# Redesigning a minibinder against a Telluria group copper chaperone

The target was a copper chaperone from the Telluria group: MQHDFQFSAPLAFADIERLTSALCTLPGVRGIDLEPGGREMHVEFDEDATSTQDITAALLGAGYGEARKEKSGGCCGGCCGG

The starting binder was: SLNYAMFPSMSEDEKRSFIYLVIKEIIERSPEFMRKIKNFSKLDRNMAIVRAVRYVFENGYEDTEESIIAAARSGIRLAIADIAAMLAN

Structure prediction before any mutation:
């Protein structure tokens, strides 16, 4: 029904443009709520047509993979040399 | 709160974000525009604002409050027409 995203930096207009375009490709997205200078986006969607994983993948593809709260994949370098 | 006095000193990126907020406020305060977008989804409403910002930038404006508001209103009308045409199909 609704999923919330947190961003590491305030959204500029270019971010809003990219996010809107990315989510428009998903069949189940019904609405988005965001604004310039904010760090949050609320997405309303139809779970039957689009999953949270689909939304997350679309954001990742647009360059917003760090929007997730839990992202400490920052232990870099193939997670300590594999 | 919108600060038109600071607009001339804003960077181009800041100007685009400011114009976005101007457009959103104009739509929300206008019964005419609100009626025209009543059947738009929240996603389509956001698309209309994005398109309106593009129209303002493309069509030009002067760094005065009056000119910015006039350009914004014109951009809104163009953007709403675009989205309404898409929805009519």
């Amino acid at each position: 029904m609704q999923h919330d995203f947190q961003f590491s930096a305030p959204l500029a207009f270019a971010d809003i443009e990219r996010l809107t375009s990315a989510l428009c490709t998903l069949p189940g997205v019904r609405g988005i709520d965001l604004e310039p200078g904010g760090r949050e986006m609320h997405v309303e969607f139809d779970e039957d047509a689009t999953s949270t994983q689909d939304i997350t993948a679309a954001l990742l593809g647009a360059g917003y993979g760090e929007a997730r709260k839990e992202k400490s994949g920052g232990c870099c370098g193939g997670c300590c040399g594999g | 709160s919108l600060n038109y006095a600071m607009f001339p000193s804003m960077s181009e990126d800041e100007k685009r974000s400011f114009i976005y907020l101007v457009i959103k406020e104009i739509i929300e305060r206008s019964p005419e525009f609100m009626r025209k977008i009543k059947n738009f989804s929240k996603l389509d409403r956001n698309m209309a604002i994005v398109r309106a910002v593009r129209y303002v930038f493309e069509n030009g404006y002067e760094d005065t409050e009056e000119s910015i508001i006039a350009a914004a209103r014109s951009g809104i009308r163009l953007a709403i027409a675009d989205i309404a045409a898409m929805l009519a199909n």

All structures and shifts in binding described here came from prediction, not measurement.

## Round 1: L to K at position 43, D to G at position 63

Following these changes, the binder was predicted to bind about as strongly as before. Like leucine, its new K43 lay against the target's C24 and I32 and kept a backbone hydrogen bond to R30, while also reaching V29. Lysine's hydrocarbon stem probably substituted for leucine. Loop position 63 made no lasting target contact, and the starting design remained the parent sequence.

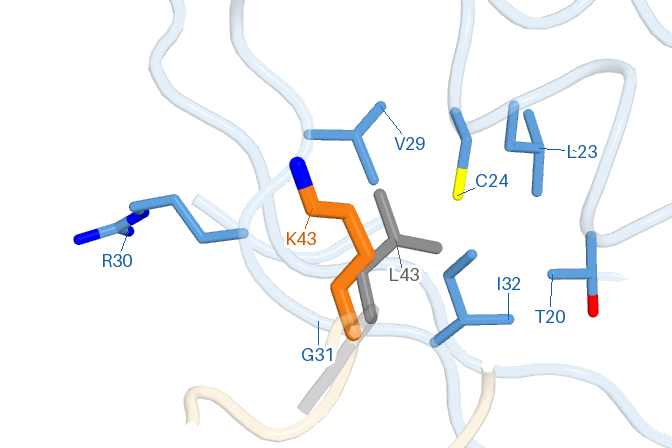
L to K at position 43 near target C24, V29 and I32, with the old side chain gray, the new one orange and target residues blue. These views use one predicted model apiece and draw its polar contacts as dashes; the description keeps to bonds found in a majority of the models.

## Round 2: S to N at position 17, L to V at position 43

This mutant looked like a large step backward in the prediction, and it could not be placed reliably on the target. The binder's S17 had hydrogen-bonded to the backbone of target F13, and L43 had covered target C24 and I32. Short, branched valine may have fallen short of that patch, although the changes were not separated. Neither was kept.

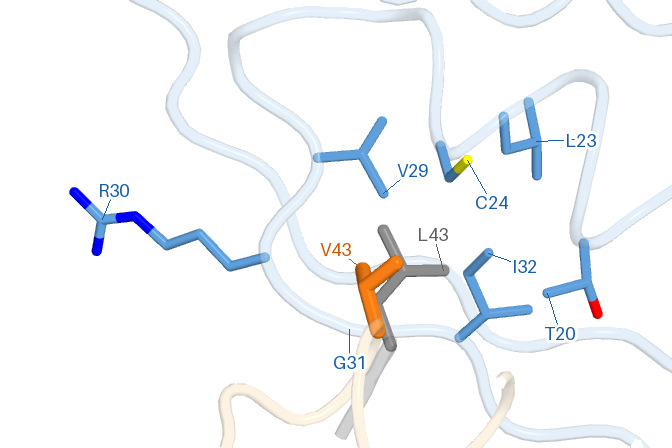
L to V at position 43, beside target C24, V29 and I32.

## Round 3: Y to G at position 20, R to L at position 54

With this pair introduced, predicted binding weakened sharply, leaving no trustworthy arrangement of the complex. Glycine removed a ring that had rested on the target's F13, I16 and P36, and it tends to destabilize helices. Leucine could not replace arginine's salt bridge to target E17. Either loss could have mattered, and both changes were dropped.

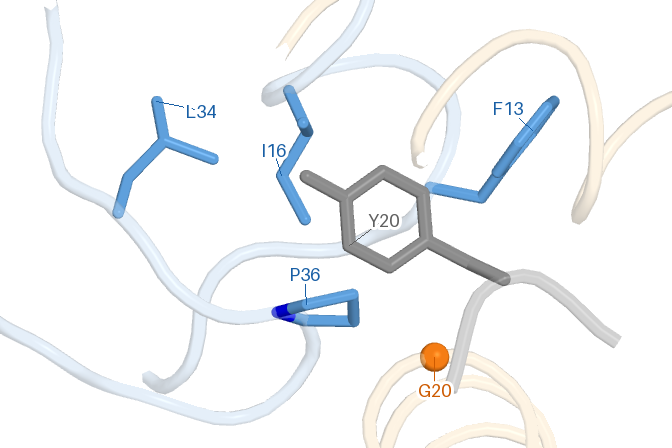
Y to G at position 20, facing target F13, I16 and P36.

## Round 4: L to M at position 43, N to Q at position 46

Following these changes, the binder was predicted to bind more strongly. M43 kept leucine's contacts and added the target's T20 and G31. Q46 preserved asparagine's hydrogen bond to target T20 and now also nestled against that residue, as did the binder's V50. The longer, flexible side chains plausibly filled this surface better together. This design became the parent sequence.

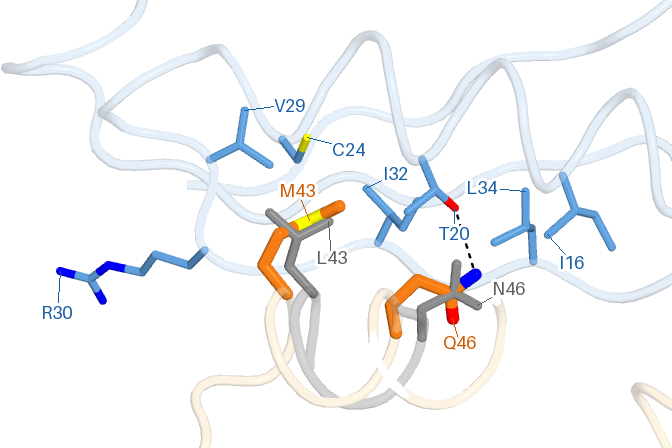
L to M at position 43 and N to Q at position 46, near target T20, C24 and I32.

## Round 5: V to L at position 50, R to Q at position 54

The modelled mutant looked like a step backward. L50 touched the target's F13, E17 and T20 as valine had, but neutral Q54 lost the salt bridge to target E17. The binder's D13 gained contacts, while its M43 and M47 lost some. Lost charge pairing or crowding by leucine could explain the decline, and the parent sequence stood.

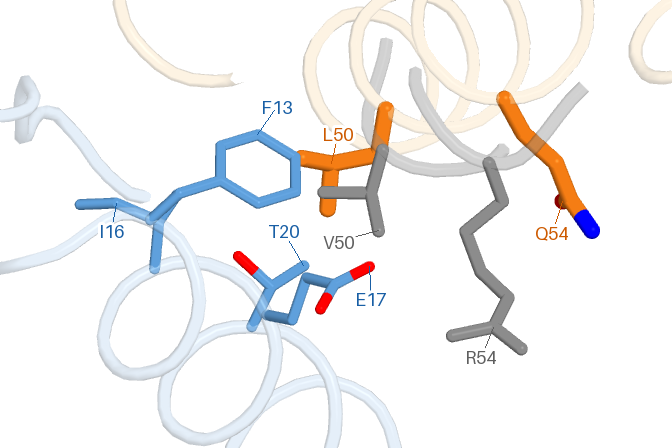
V to L at position 50 and R to Q at position 54, near target F13, E17 and T20.

## Round 6: S to Q at position 17, K to N at position 42, V to I at position 53

Once these changes were introduced, predicted binding fell steeply and the binder's placement became uncertain. They enlarged both of these binder residues beside target F13, S17 and V53, and removed the lysine paired with target E44. Without a dependable structure, the cause remained unclear. None was retained.

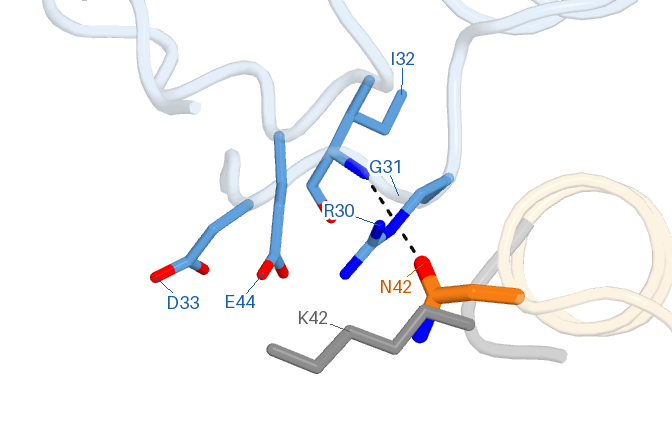
K to N at position 42, near target R30, G31 and E44.

## Round 7: Y to V at position 20, Q to W at position 46, V to L at position 50

Following these changes, the binder was expected to bind far more weakly. W46 kept a hydrogen bond to target T20 and reached I16 and L34. However, V20 lost target I16, L50 lost target E17, and M43 slipped off target T20 and G31. The added bulk may have disturbed neighboring side chains, and the set was rejected.

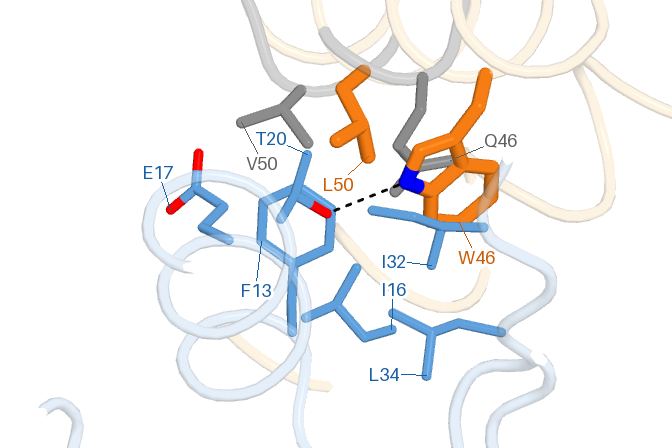
Q to W at position 46 and V to L at position 50, near target F13, I16, T20 and L34.

## Round 8: R to M at position 16, S to N at position 17, I to R at position 49

This mutant looked like an improvement in the prediction. M16 leaned on target F13 as arginine had, N17 kept serine's hydrogen bond to the F13 backbone and its contact with target P36, and position 49 stayed clear of the target. Uncharged methionine may have suited the aromatic ring better, but the unchanged contacts did not explain the gain. All three changes entered the parent sequence, and the acceptance of N17 cast suspicion on valine in round 2.

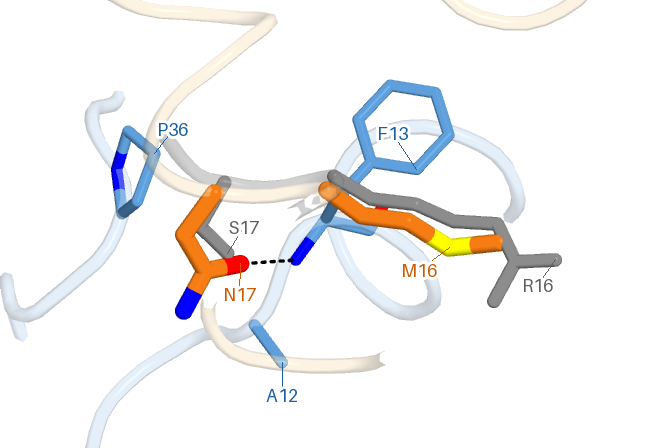
S to N at position 17 and R to M at position 16, beside target A12, F13 and P36.

## Round 9: L to N at position 21, K to M at position 42

With these changes introduced, computed binding weakened greatly. N21 still touched target P36, but set a polar amide against its nonpolar ring. M42 traded the salt bridge with target E44 for contact with R30 and G31. Either exchange could have been costly, and neither was kept.

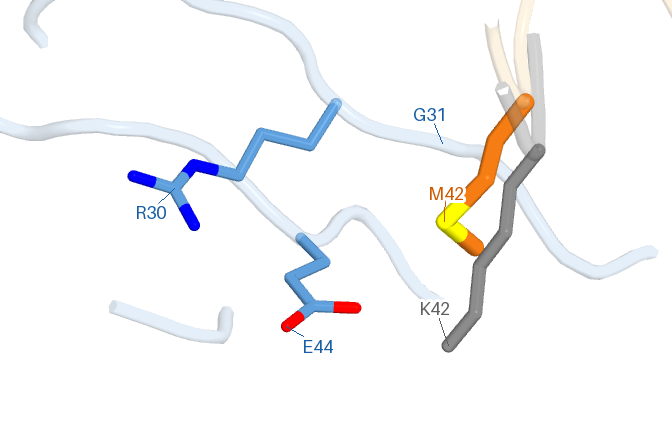
K to M at position 42, near target R30, G31 and E44.

## Round 10: F to Y at position 7, E to A at position 66, S to E at position 74

Following these changes, predicted binding was about as strong as before. The positions lay in the binder's first and fifth helices and did not engage the target before or after. The parent sequence was retained.

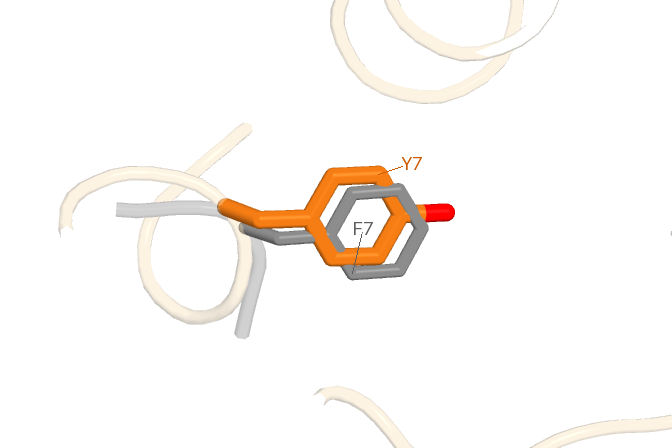
F to Y at position 7, with no target residue close enough to draw.

## Round 11: N to R at position 59, E to A at position 66

This mutant's predicted binding looked essentially unchanged. The binder became more positively charged, but neither position had a steady partner on the target, which probably explained the indifference. Neither change was adopted.

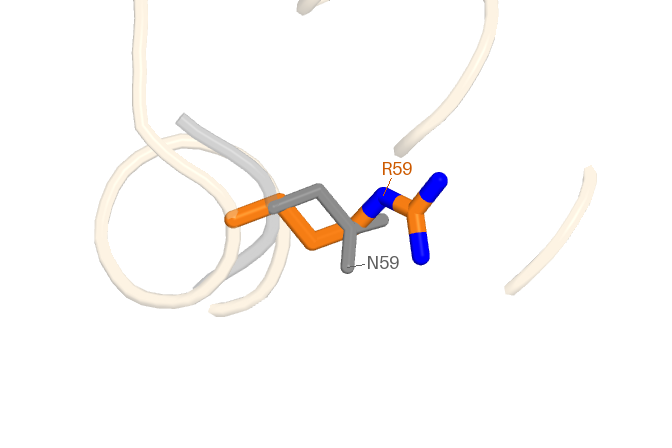
N to R at position 59, with no target residue nearby.

## Round 12: F to Y at position 7, K to S at position 38, A to L at position 48

When these changes were introduced, modelled binding stayed about the same. None formed a lasting target contact, even L48, which sat in the same binder helix as M43 and Q46. The parent sequence stayed in place.

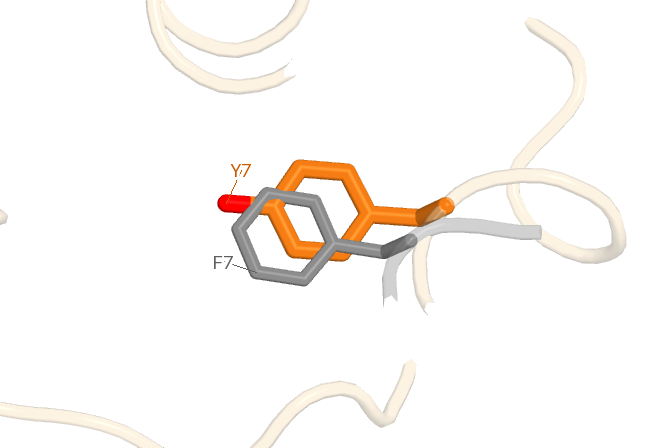
F to Y at position 7, out of reach of the target.

## Round 13: M to K at position 16, N to S at position 17, G to A at position 75

Following these changes, the binder was predicted to bind more weakly. K16 and S17 kept their predecessors' contacts around target F13, and position 75 had none, so the contacts offered no explanation. Restoring a positive charge and serine roughly reversed part of round 8, hinting that M16, N17 or both had helped. The changes were discarded.

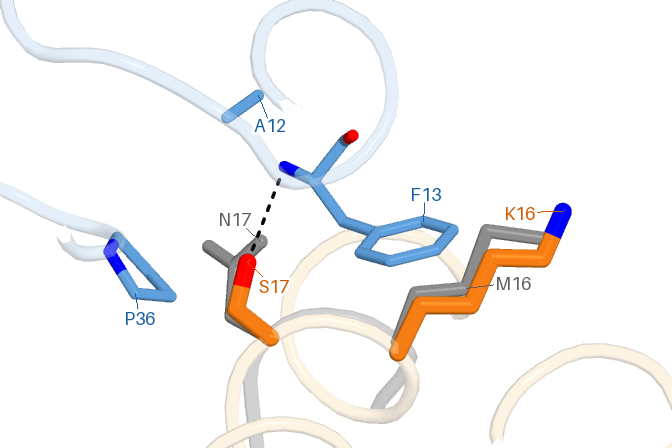
N to S at position 17 and M to K at position 16, beside target A12, F13 and P36.

## Round 14: M to H at position 16, L to V at position 21, K to E at position 42

The prediction showed neither a clear gain nor a clear loss. H16 still met target F13, V21 still met target P36, and the binder's R54 gained contact with F13. E42 lost the salt bridge to target E44 and only grazed R30 and G31. That bridge therefore seemed dispensable, making polar N21 the likelier problem in round 9. The parent sequence was unchanged.

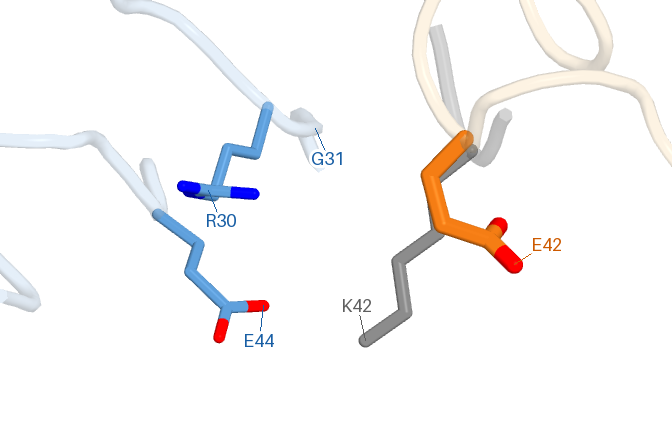
K to E at position 42, near target R30, G31 and E44.

## Round 15: K to R at position 42, M to L at position 43, Q to D at position 46

With these changes introduced, predicted binding dropped sharply. R42 formed salt bridges with target D33 and E44, but L43 lost methionine's contact with target G31 and I32. D46 exchanged the hydrogen bond to target T20 for one to the I32 backbone. Extra charge pairing apparently could not offset the shorter side chains, and none of the changes was kept.

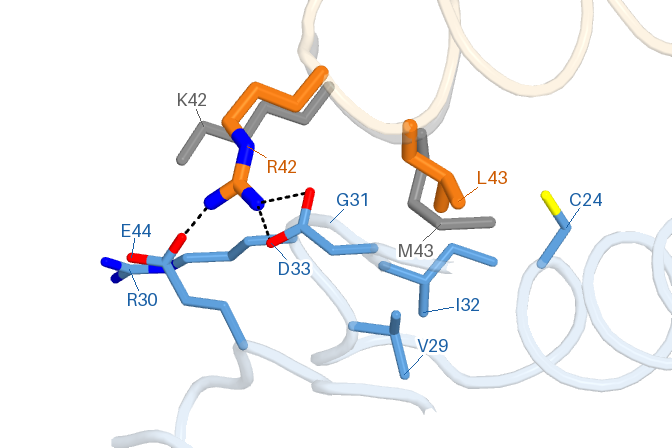
M to L at position 43 and K to R at position 42, near target C24, I32, D33 and E44.

## Round 16: N to V at position 17, K to W at position 42, M to H at position 43

Following these changes, the binder was predicted to bind much more weakly, and it shifted on the target. W42 spread over the target's C24, V29 and I32, where M43 had lain, while H43 touched only C24 and lost the backbone hydrogen bond to R30. V17 lacked the polar group that had bonded to target F13. Broad tryptophan contact apparently could not replace these anchors, so the parent sequence stood.

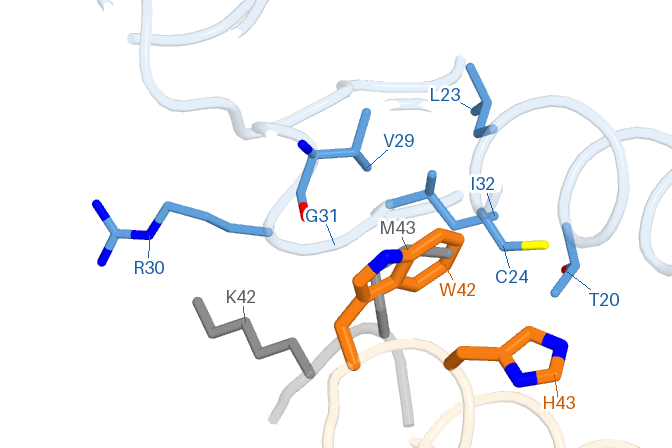
K to W at position 42 and M to H at position 43, against target C24, V29 and I32.

## Round 17: M to F at position 16, N to H at position 17, M to I at position 43

The modelled mutant looked like a major setback. F16 stayed on target F13, and H17 added a hydrogen bond to the backbone of target L11. Yet branched I43 covered less of the target's strand, the binder's Y20 lost target I16, and its L21 lost target P36. The new rings may have displaced their helix. The changes were dropped.

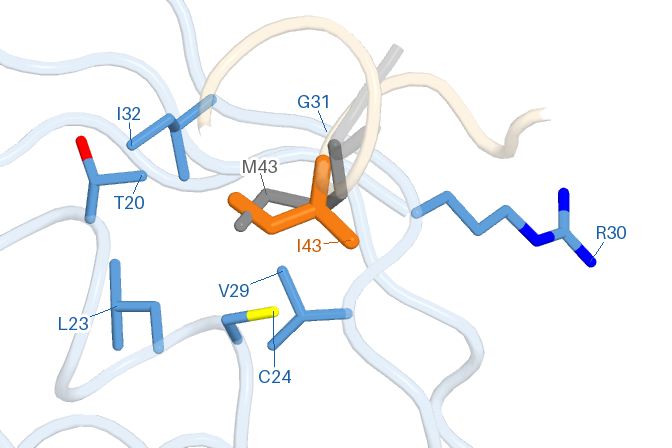
M to I at position 43, beside target C24, V29 and I32.

## Round 18: M to I at position 16, V to L at position 50

When this pair was introduced, predicted binding weakened greatly. The binder's I16 still touched target F13, and L50 additionally reached target I16. However, the binder's N17 lost its hydrogen bond, and its Y20 lost both of those target residues. Every design with L50 had fared worse, suggesting crowding, although it was never tested alone. Neither change was kept.

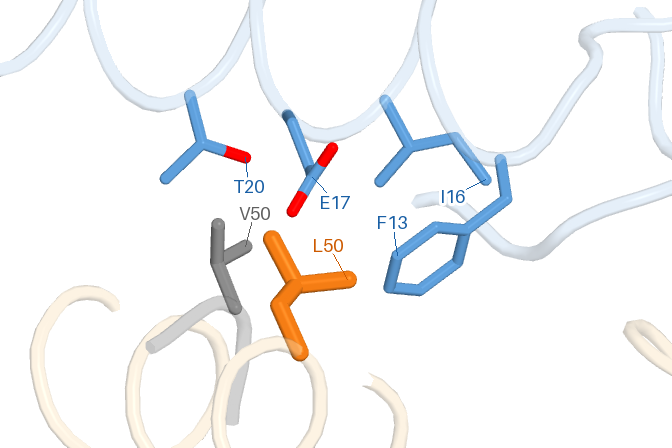
V to L at position 50, among target F13, I16, E17 and T20.

## What the predictions favored

The best design came from round 8, carried the changes of rounds 4 and 8, and was predicted to bind far better than the start: SLNYAMFPSMSEDEKMNFIYLVIKEIIERSPEFMRKIKNFSKMDRQMARVRAVRYVFENGYEDTEESIIAAARSGIRLAIADIAAMLAN

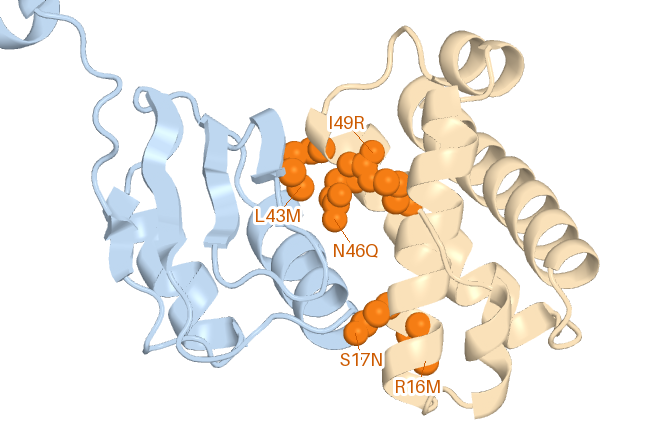
The final complex, with the target pale blue, the binder pale orange and side chains differing from the start as orange spheres.

The binder's second and fourth helices carried the interface. Around the target's F13 and P36, the predictions favored methionine at binder position 16, a small hydrogen-bond donor at 17, tyrosine at 20, a nonpolar residue at 21, and compact valines at 50 and 53. Across the target's T20, C24 and I32, they favored a long, flexible side chain at 43 with its backbone bonded to target R30, glutamine at 46, and methionine at 47. The binder's K24, K42 and R54 paired with target E35, E44 and E17, respectively, although K42 appeared replaceable.

Designs fared worse with valine, isoleucine or histidine at 43, a small residue at 20, leucine at 50, tryptophan at 42 or 46, or a neutral residue at 54. Since changes always came in groups, these cautions remained inferences. Overall, the predictions favored a close fit that preserved neighboring contacts over added bulk or extra salt bridges.